The target is a DUF732 domain-containing protein from Mycobacterium. The site considered here spans helices, strands and loops, with a mix of aromatic, aliphatic and polar side chains.

Target sequence: MALLAIGYAPAPAAHADATENLLSAVAQARAGTSCGALRPNPVVDQVAAKINQSTQDYMEHRATQTPLYDPLTGLKILGYGGSKASLLQGASTSDADSIKALILQGYNKIPDCTFADIGANMQQNERTGYWLTAVVLAGP

The binder is a 68-residue miniprotein with three helices, which starts without a reliable placement on the target.

Starting sequence: QDEFKKLMKKEIKEKFKSGGSNKRAFFNTKLAVRKDIGENMDKLSEKQAEELVKLFEDLTEKIEKKFQ

Predicted structure:
């Protein structure tokens, strides 16, 4: 099913566009540092999406377990070869403000040059209007 | 720093008075704090933003470990 893994086929087009905006915002912040660019990585994307979905499931009472918080466990399960990860999250009824909240949380992580890879996901909760952002930074 | 800690304490107290489980109250508080941060980030100095980031990371880690 790798072809069906155009990755975002089941996601609404608005979520895909928002995810590109999130990724671009982090890339812009990273470019202002002394570090090399973060490399988008499909495995890391899947972990960000799973974490973001777990947040939605909890918001909607579809899950009783609190949302996933540990990106490294998910990365290892999916075969990512590195041993370092950090989760950044934002939330707001404005998509731009959700991204800003995530960038602030990442103030000290985005300039950490030991991170080499990035995955991102952005979804809107239809009931509350919250834009939920998740970014996973990963490295060796 | 002290203002952020006071805000978090007040938000948590008010959520528990409204009902709901402790875990769900903390989850809702995290959403509200992220929203407030995003709405007000542009008004902070660079130094204030750095201090808030450190406090938010420390608090979030402690809360998530307590309720995970």
């Amino acid at each position: 099913m790798a072809l069906l893994a155009i990755g975002y086929a089941p996601a609404p087009a608005a979520h895909a566009d928002a995810t590109e905006n999130l990724l671009s915002a982090v890339a812009q912040a990273r470019a202002g540092t002394s570090c090399g660019a973060l490399r988008p990585n499909p495995v890391v994307d899947q972990v960000a999406a799973k974490i973001n979905q777990s947040t939605q499931d909890y918001m909607e009472h579809r899950a009783t377990q609190t949302p996933l918080y540990d990106p490294l466990t998910g990365l290892k399960i999916l075969g990512y070869g590195g041993s370092k990860a950090s989760l950044l999250q934002g939330a707001s009824t404005s998509d731009a403000d959700s991204i800003k909240a995530l960038i602030l949380q990442g103030y000290n992580k985005i300039p950490d040059c030991t991170f080499a890879d990035i995955g991102a996901n952005m979804q809107q909760n239809e009931r509350t209007g919250y834009w939920l952002t998740a970014v996973v930074l990963a490295g060796p | 720093q002290d203002e952020f800690k006071k805000l978090m304490k007040k938000e948590i107290k008010e959520k528990f008075k409204s009902g709901g489980s402790n875990k769900r109250a903390f989850f809702n508080t995290k959403l509200a704090v992220r929203k407030d941060i995003g709405e007000n980030m542009d008004k902070l100095s660079e130094k204030q933003a750095e201090e808030l980031v450190k406090l938010f990371e420390d608090l979030t880690e402690k809360i998530e470990k307590k309720f995970q």

All structures and effects below come from computation, and none has been measured at the bench. Each mutant is made from the current lead, the best binder so far, and compared with it. Mutations are always in the binder.

## Mutant 1: E64Q

What happens when E64Q removes a negative charge from helix 3?

Result: The predicted effect is negative. Neither version docks convincingly, so contacts cannot explain why.

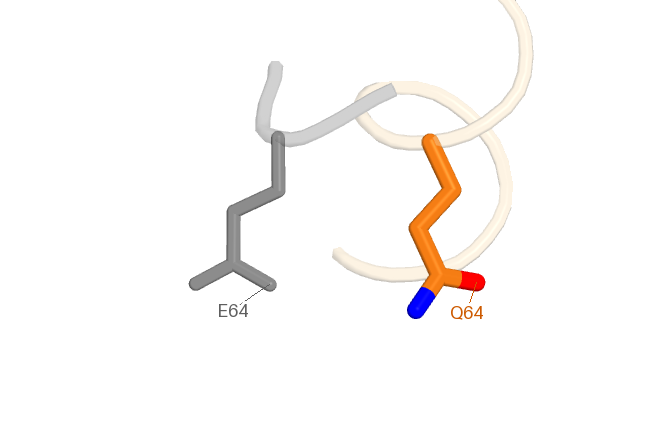
E64Q, with the old side chain gray and the new one orange; target residues, blue in these close-ups, are too distant to appear. The close-ups each come from a single predicted structure, whose polar contacts are dashed; the text counts only contacts that most of the models share.

## Mutant 2: R24H, M41I, E46N, E64D

Does it help to combine R24H and M41I in helix 2 with E46N and E64D in helix 3?

Result: Together they have a negative predicted effect, and the binder's position remains uncertain.

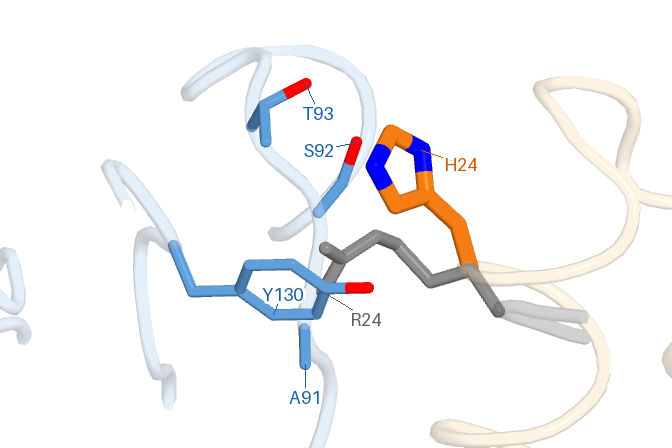
R24H with target A91, S92, T93 and Y130.

## Mutant 3: R34H

What about R34H alone, trading a long, charged side chain in helix 2 for a compact ring?

Result: Again the predicted effect is negative, with no trustworthy interface to interpret.

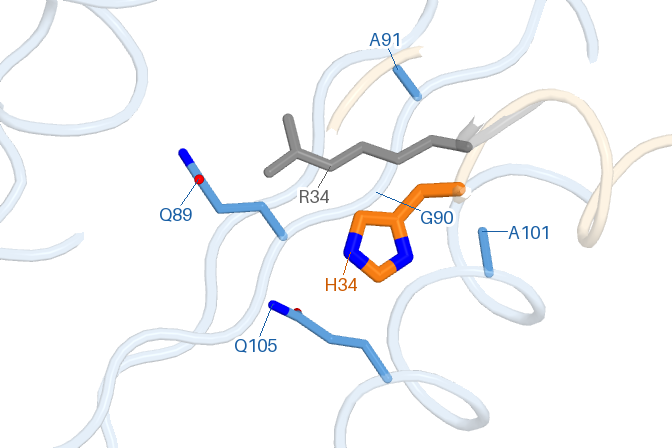
R34H with target Q89, G90, A91, A101 and Q105.

## Mutant 4: R24M, D42E, E50N, E64M

R24M and E64M replace charges with methionine, D42E lengthens an acid, and E50N introduces an amide. How does the set fare?

Result: It is negative in the prediction, and no clear binding mode emerges.

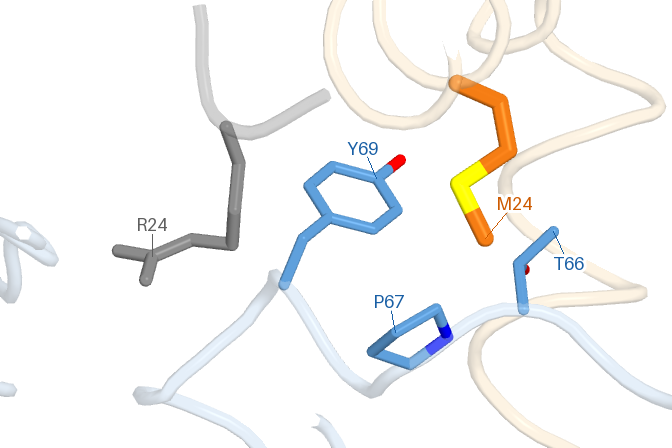
R24M with target T66, P67 and Y69.

## Mutant 5: F27Q, E57Q

What if glutamine replaces both an aromatic ring in helix 2 (F27Q) and an acid in helix 3 (E57Q)?

Result: The computed effect is negative. Docking stays unresolved, and the starting design remains the current lead.

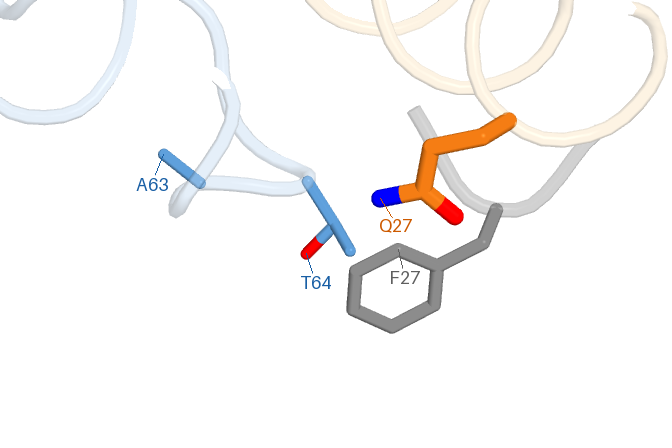
F27Q with target A63 and T64.

## Mutant 6: E46D, E57V

In helix 3, E46D shortens one acid and E57V makes another hydrophobic. What does the pair do?

Result: The predicted effect is positive, and this becomes the current lead. The binder now has a credible pose, yet neither new residue contacts the target consistently, so their contacts do not explain the gain.

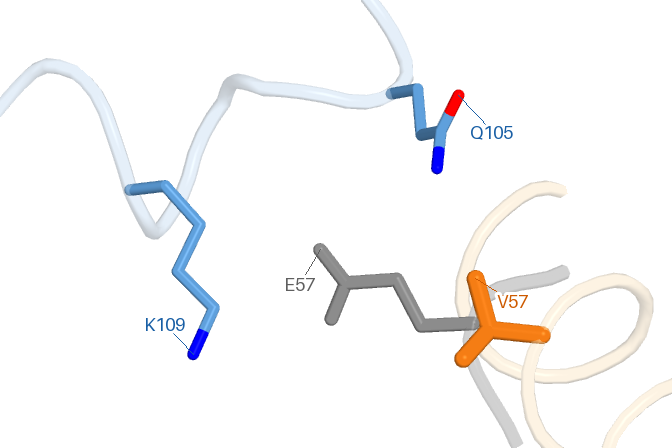
E57V with target Q105 and K109.

## Mutant 7: F27K, M41F, A49R, V53T

Binder F27 rests against target T55, Y58, M59 and P67. Binder M41, A49 and V53 gather around target L104, with V53 also reaching target Q105 and Y107. What follows from F27K, M41F, A49R and V53T?

Result: A negative effect is predicted, and the pose becomes unreliable. Putting charged or polar groups into hydrophobic contacts is a likely cause, though no single mutation can be blamed.

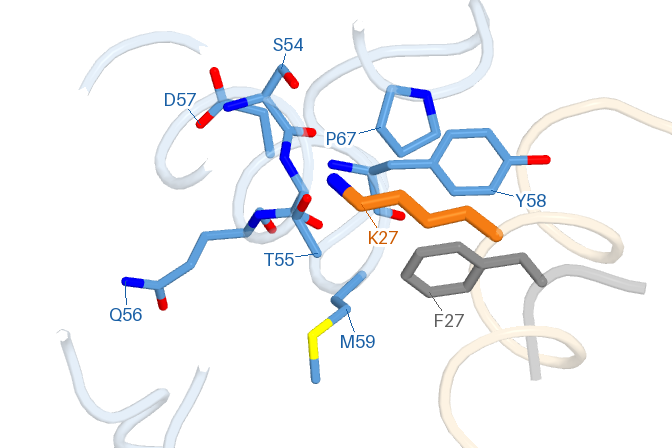
F27K with target residues including T55, Y58, M59 and P67.

## Mutant 8: R34W, K35H, G38R, Q68M

Binder R34 lies along target Q89 to A91, hydrogen-bonding to Q89, and binder K35 makes a backbone hydrogen bond with target A91. Binder G38 grazes target D97, K100 and A101, while the binder's terminal Q68 hydrogen-bonds to target Y69. How do R34W, K35H, G38R and Q68M compare?

Result: The predicted effect is strongly negative, and the binder loses its defined placement. Bulkier residues at 34 and 38 may keep helix 2 from settling against the target strand.

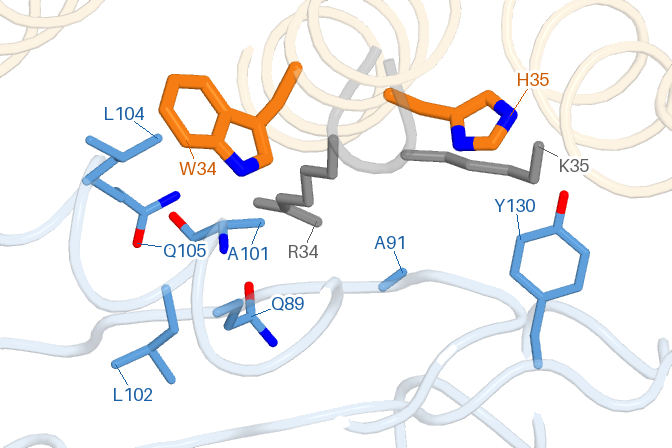
R34W and K35H with target residues including Q89, A91, Q105 and Y130.

## Mutant 9: M41V

Binder M41 leans on target K100 and L104. What does M41V, a shorter, branched hydrophobe, change?

Result: This single mutation has a strongly positive predicted effect and joins the current lead. V41 sits against target D97 and K100, and binder E39 no longer holds its negative charge near D97. The compact side chain may let helix 2 seat better, easing that repulsion.

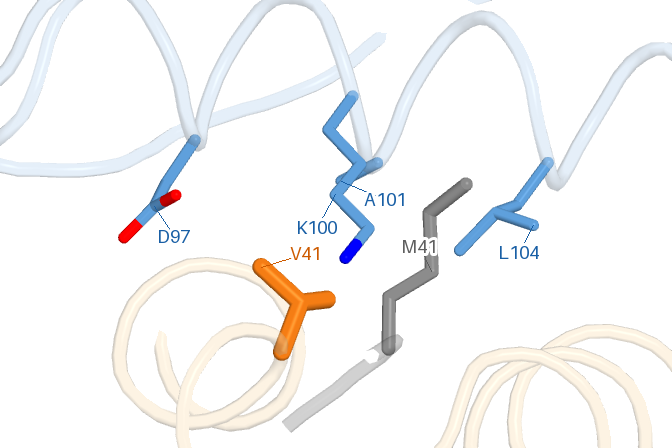
M41V with target D97, K100, A101 and L104.

## Mutant 10: R24H, V53T

Binder R24 lies against target Y58, hydrogen-bonding to it and to the target's T64 backbone. Binder V53 meets target L104 and Q105. What do R24H and V53T do together?

Result: The prediction is strongly negative, with no dependable pose. Threonine resembles valine in shape, but its hydroxyl may be costly to bury beside a leucine. This pair alone cannot separate the two mutations.

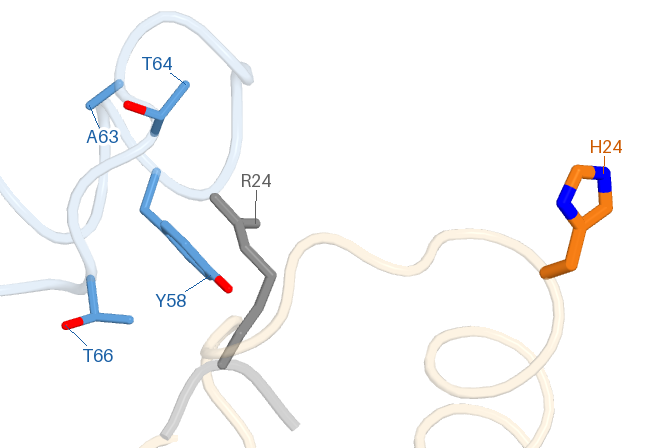
R24H with target Y58, A63, T64 and T66.

## Mutant 11: R24H, R34M, E39N, D42S

Along binder helix 2, R24 engages target Y58 and T64, R34 hydrogen-bonds to target Q89, E39 to target S92 and T93, and D42 sits near the like-charged target D97. What if R24H, R34M, E39N and D42S replace these charges?

Result: The predicted effect is positive, and all four enter the current lead. H24 keeps arginine's partners and adds target T66, while M34 covers target Q89 to A91 without the hydrogen bond. N39 adds a hydrogen bond to target Y130, and S42 forms one with target D97. Elsewhere, binder L31 gains target T55 and Y58, and binder V57 gains target Q105.

Neutral hydrogen-bonding groups plausibly suit the surroundings of an acid, but credit belongs to the set. Since H24 is accommodated here, V53T becomes the likelier culprit in mutant 10.

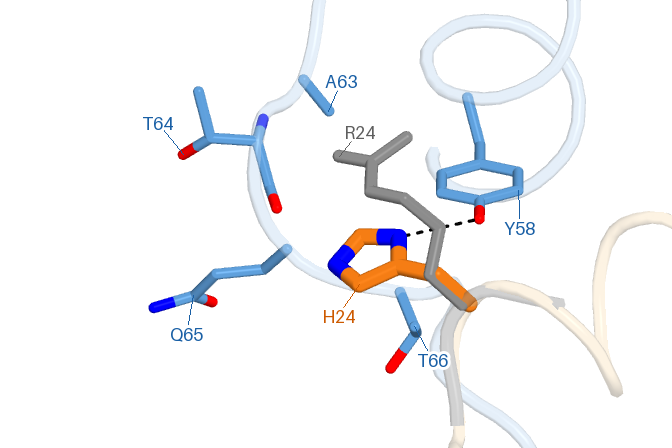
R24H with target Y58, A63, T64, Q65 and T66.

## Mutant 12: L31F, K35D

Binder L31 touches target T55 and Y58, and binder K35 lies across target M59 and Y130. How does the site take a larger ring, L31F, plus a charge reversal, K35D?

Result: The pair's predicted effect is negative. F31 additionally reaches target M59 and P67, and D35 hydrogen-bonds to target Y130. However, position 35 leaves M59, and binder N39 stops packing against Y130. Aspartate may be too short and polar to replace lysine's hydrocarbon stem.

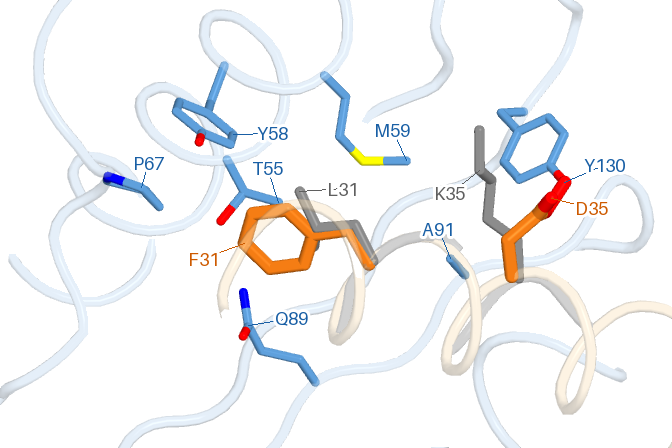
L31F and K35D with target residues including T55, Y58, M59, P67 and Y130.

## Mutant 13: K23G, D46N, K54R, F67P

Binder D46 forms a salt bridge with target K100, and binder K54 rests on target Y107. Binder K23 and F67 brush target Y69, with K23 also near target T66. What comes of K23G, D46N, K54R and F67P?

Result: The effect is predicted to be negative. N46 reduces the salt bridge to a hydrogen bond, R54 retains Y107, and binder N28 loses its packing with target Y58. Glycine and proline may also destabilize their helices, so the cause is ambiguous.

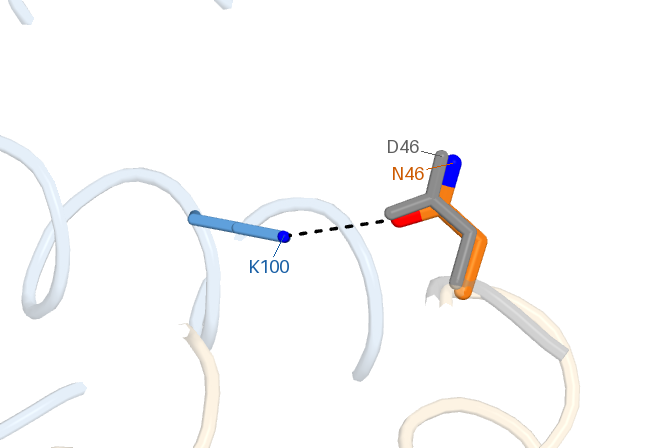
D46N with target K100.

## Mutant 14: N28D, S45T

Binder N28 sits against target Y58, while S45, in a binder loop, has no lasting target contact. Do N28D and S45T matter?

Result: The predicted effect is neutral, so the current lead stays. D28 adds a hydrogen bond to Y58, perhaps offset by the cost of partly burying a charge. T45 remains unengaged.

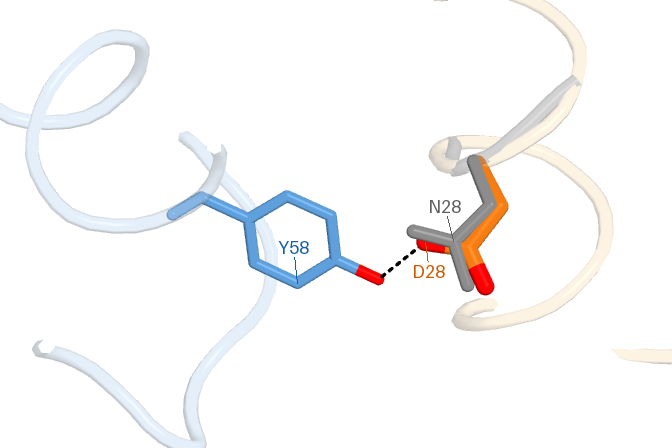
N28D with target Y58.

## Mutant 15: N28D, V41I, S42D, D46E

Binder N28 touches target Y58, while binder V41, S42 and D46 engage target D97 and K100. What happens with N28D, V41I, S42D and D46E?

Result: The prediction is essentially unchanged, and none is kept. D28 hydrogen-bonds to Y58, I41 adds target A101, and binder K23 settles against target Y69. Meanwhile, D42 restores the like-charge pairing with D97, and E46 loses the salt bridge. Gains may cancel losses, or those two polar contacts may contribute only modestly.

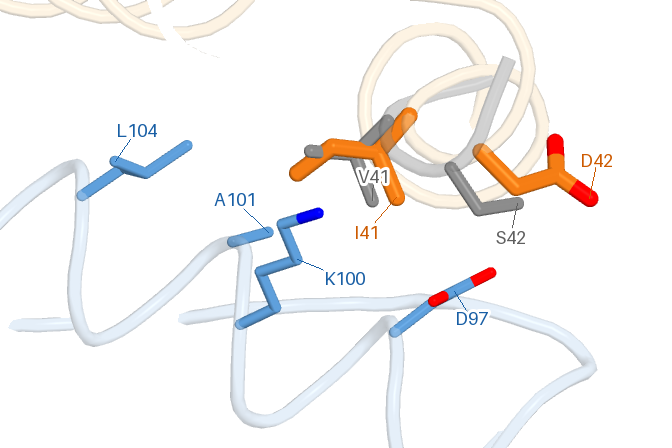
V41I and S42D with target D97, K100, A101 and L104.

## Mutant 16: L31I, G38Y, A49G, K54Q

The backbone of binder G38 hydrogen-bonds to target S92. Binder L31 contacts target T55 and Y58, binder A49 skims target L104, and binder K54 meets target Y107. How do L31I, G38Y, A49G and K54Q fare?

Result: A large negative effect is predicted. Y38 contacts target A101 instead of S92, I31 trades T55 for target M59, G49 loses touch, and Q54 hydrogen-bonds to target N108. Binder M34, K35 and N39 also lose contacts with target A91, M59 and the T93 backbone, respectively. Tyrosine may wedge helix 2 away from the strand, although it is not tested alone.

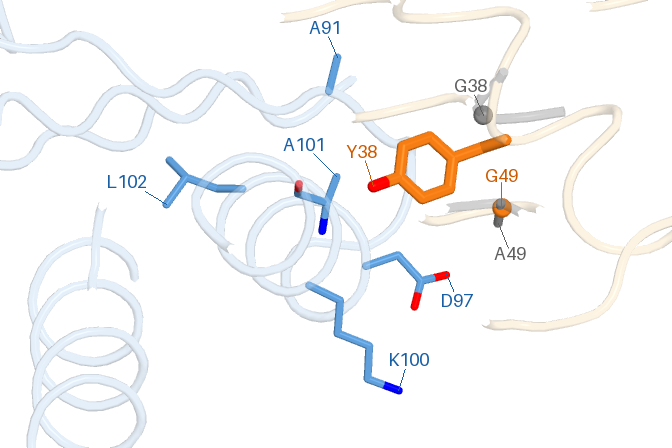
G38Y and A49G with target A91, D97, K100, A101 and L102.

## Mutant 17: K35M, V41I

Binder K35 contacts target M59 and Y130, and binder V41 contacts target D97 and K100. What does the more hydrophobic pair K35M and V41I do?

Result: Its computed effect is neutral, leaving the current lead in place. M35 keeps only Y130, I41 adds target A101 and L104, and binder S42 loses its hydrogen bond to D97. The extra packing may simply balance the losses.

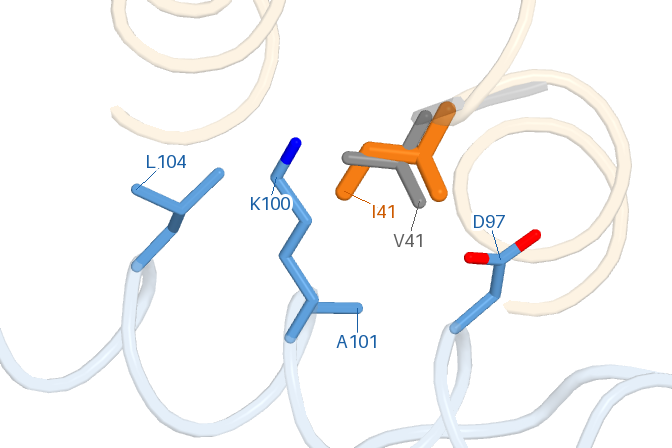
V41I with target D97, K100, A101 and L104.

## Mutant 18: K9L, N22D

Neither K9 in binder helix 1 nor N22 in the following loop holds a target contact. Do K9L and N22D have an influence?

Result: There is no appreciable predicted effect, probably because both stay outside the interface. Neither is carried forward.

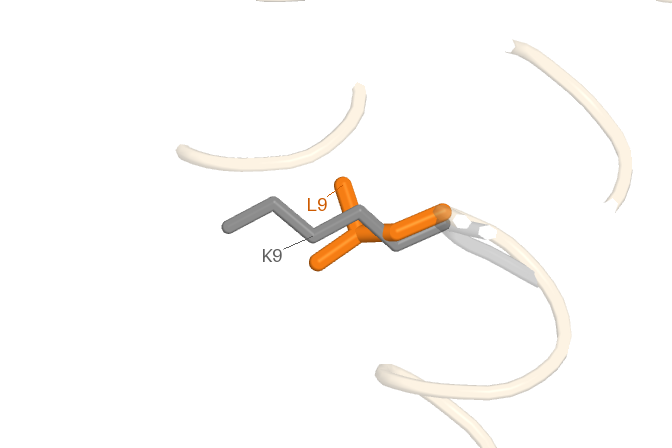
K9L, with no target residue near enough to show.

## Mutant 19: H24F, N28D, K35M, F67Y

Binder H24 and N28 share target Y58, with H24 also hydrogen-bonding to the target's T64 backbone. Binder K35 spans target M59 and Y130, and binder F67 lightly contacts target Y69. What do H24F, N28D, K35M and F67Y bring?

Result: On balance the predicted effect is neutral, and the current lead stands. F24 packs against target Y58, Q65 and T66 but lacks histidine's side-chain hydrogen bonds, and M35 loses M59. D28 hydrogen-bonds to Y58, and the Y67 backbone to Y69. Ring packing and these new bonds may make up the difference.

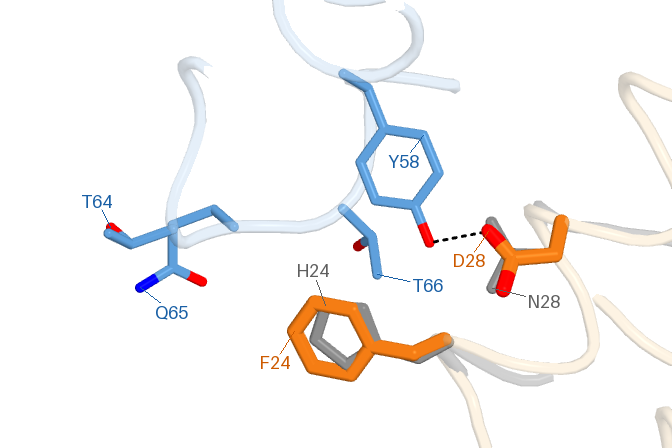
H24F and N28D with target Y58, T64, Q65 and T66.

## The final design

The best design is mutant 11, carrying R24H, R34M, E39N, M41V, D42S, E46D and E57V. Their combined predicted effect over the start is strongly positive, and the interface is modelled with confidence.

Final sequence: QDEFKKLMKKEIKEKFKSGGSNKHAFFNTKLAVMKDIGNNVSKLSDKQAEELVKLFVDLTEKIEKKFQ

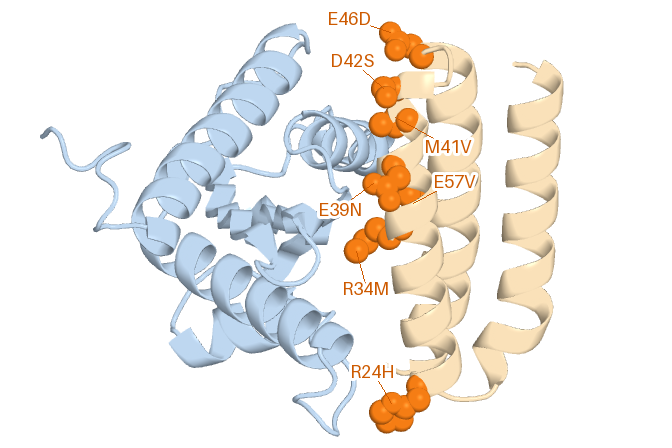
The final complex, with the target pale blue, the binder pale orange and side chains that differ from the start as orange spheres.

## What this target wants

The predictions favor an interface carried mainly by binder helix 2. Around target Y58, they favor a ring at binder position 24, such as histidine, supported by hydrophobic F27 and L31 and a small polar residue at 28. Along the target strand and Y130, they favor long side chains at binder positions 34 and 35, glycine at 38 and a hydrogen-bonding amide at 39.

Beside target D97 and K100, a compact, branched hydrophobe at binder position 41 has the clearest support, since M41V gives a large predicted gain alone. Binder S42 and D46 complement those charges, though they appear replaceable. From helix 3, binder V53, K54 and V57 offer hydrocarbon surface to target L104, Q105 and Y107.

The predictions disfavor bulk at binder position 38, polar or charged replacements at 27 and 53, aspartate at 35, and new helix-breaking residues, although these warnings all come from combined mutations. An added contact does not by itself improve predicted binding, so check what the neighboring residues lose.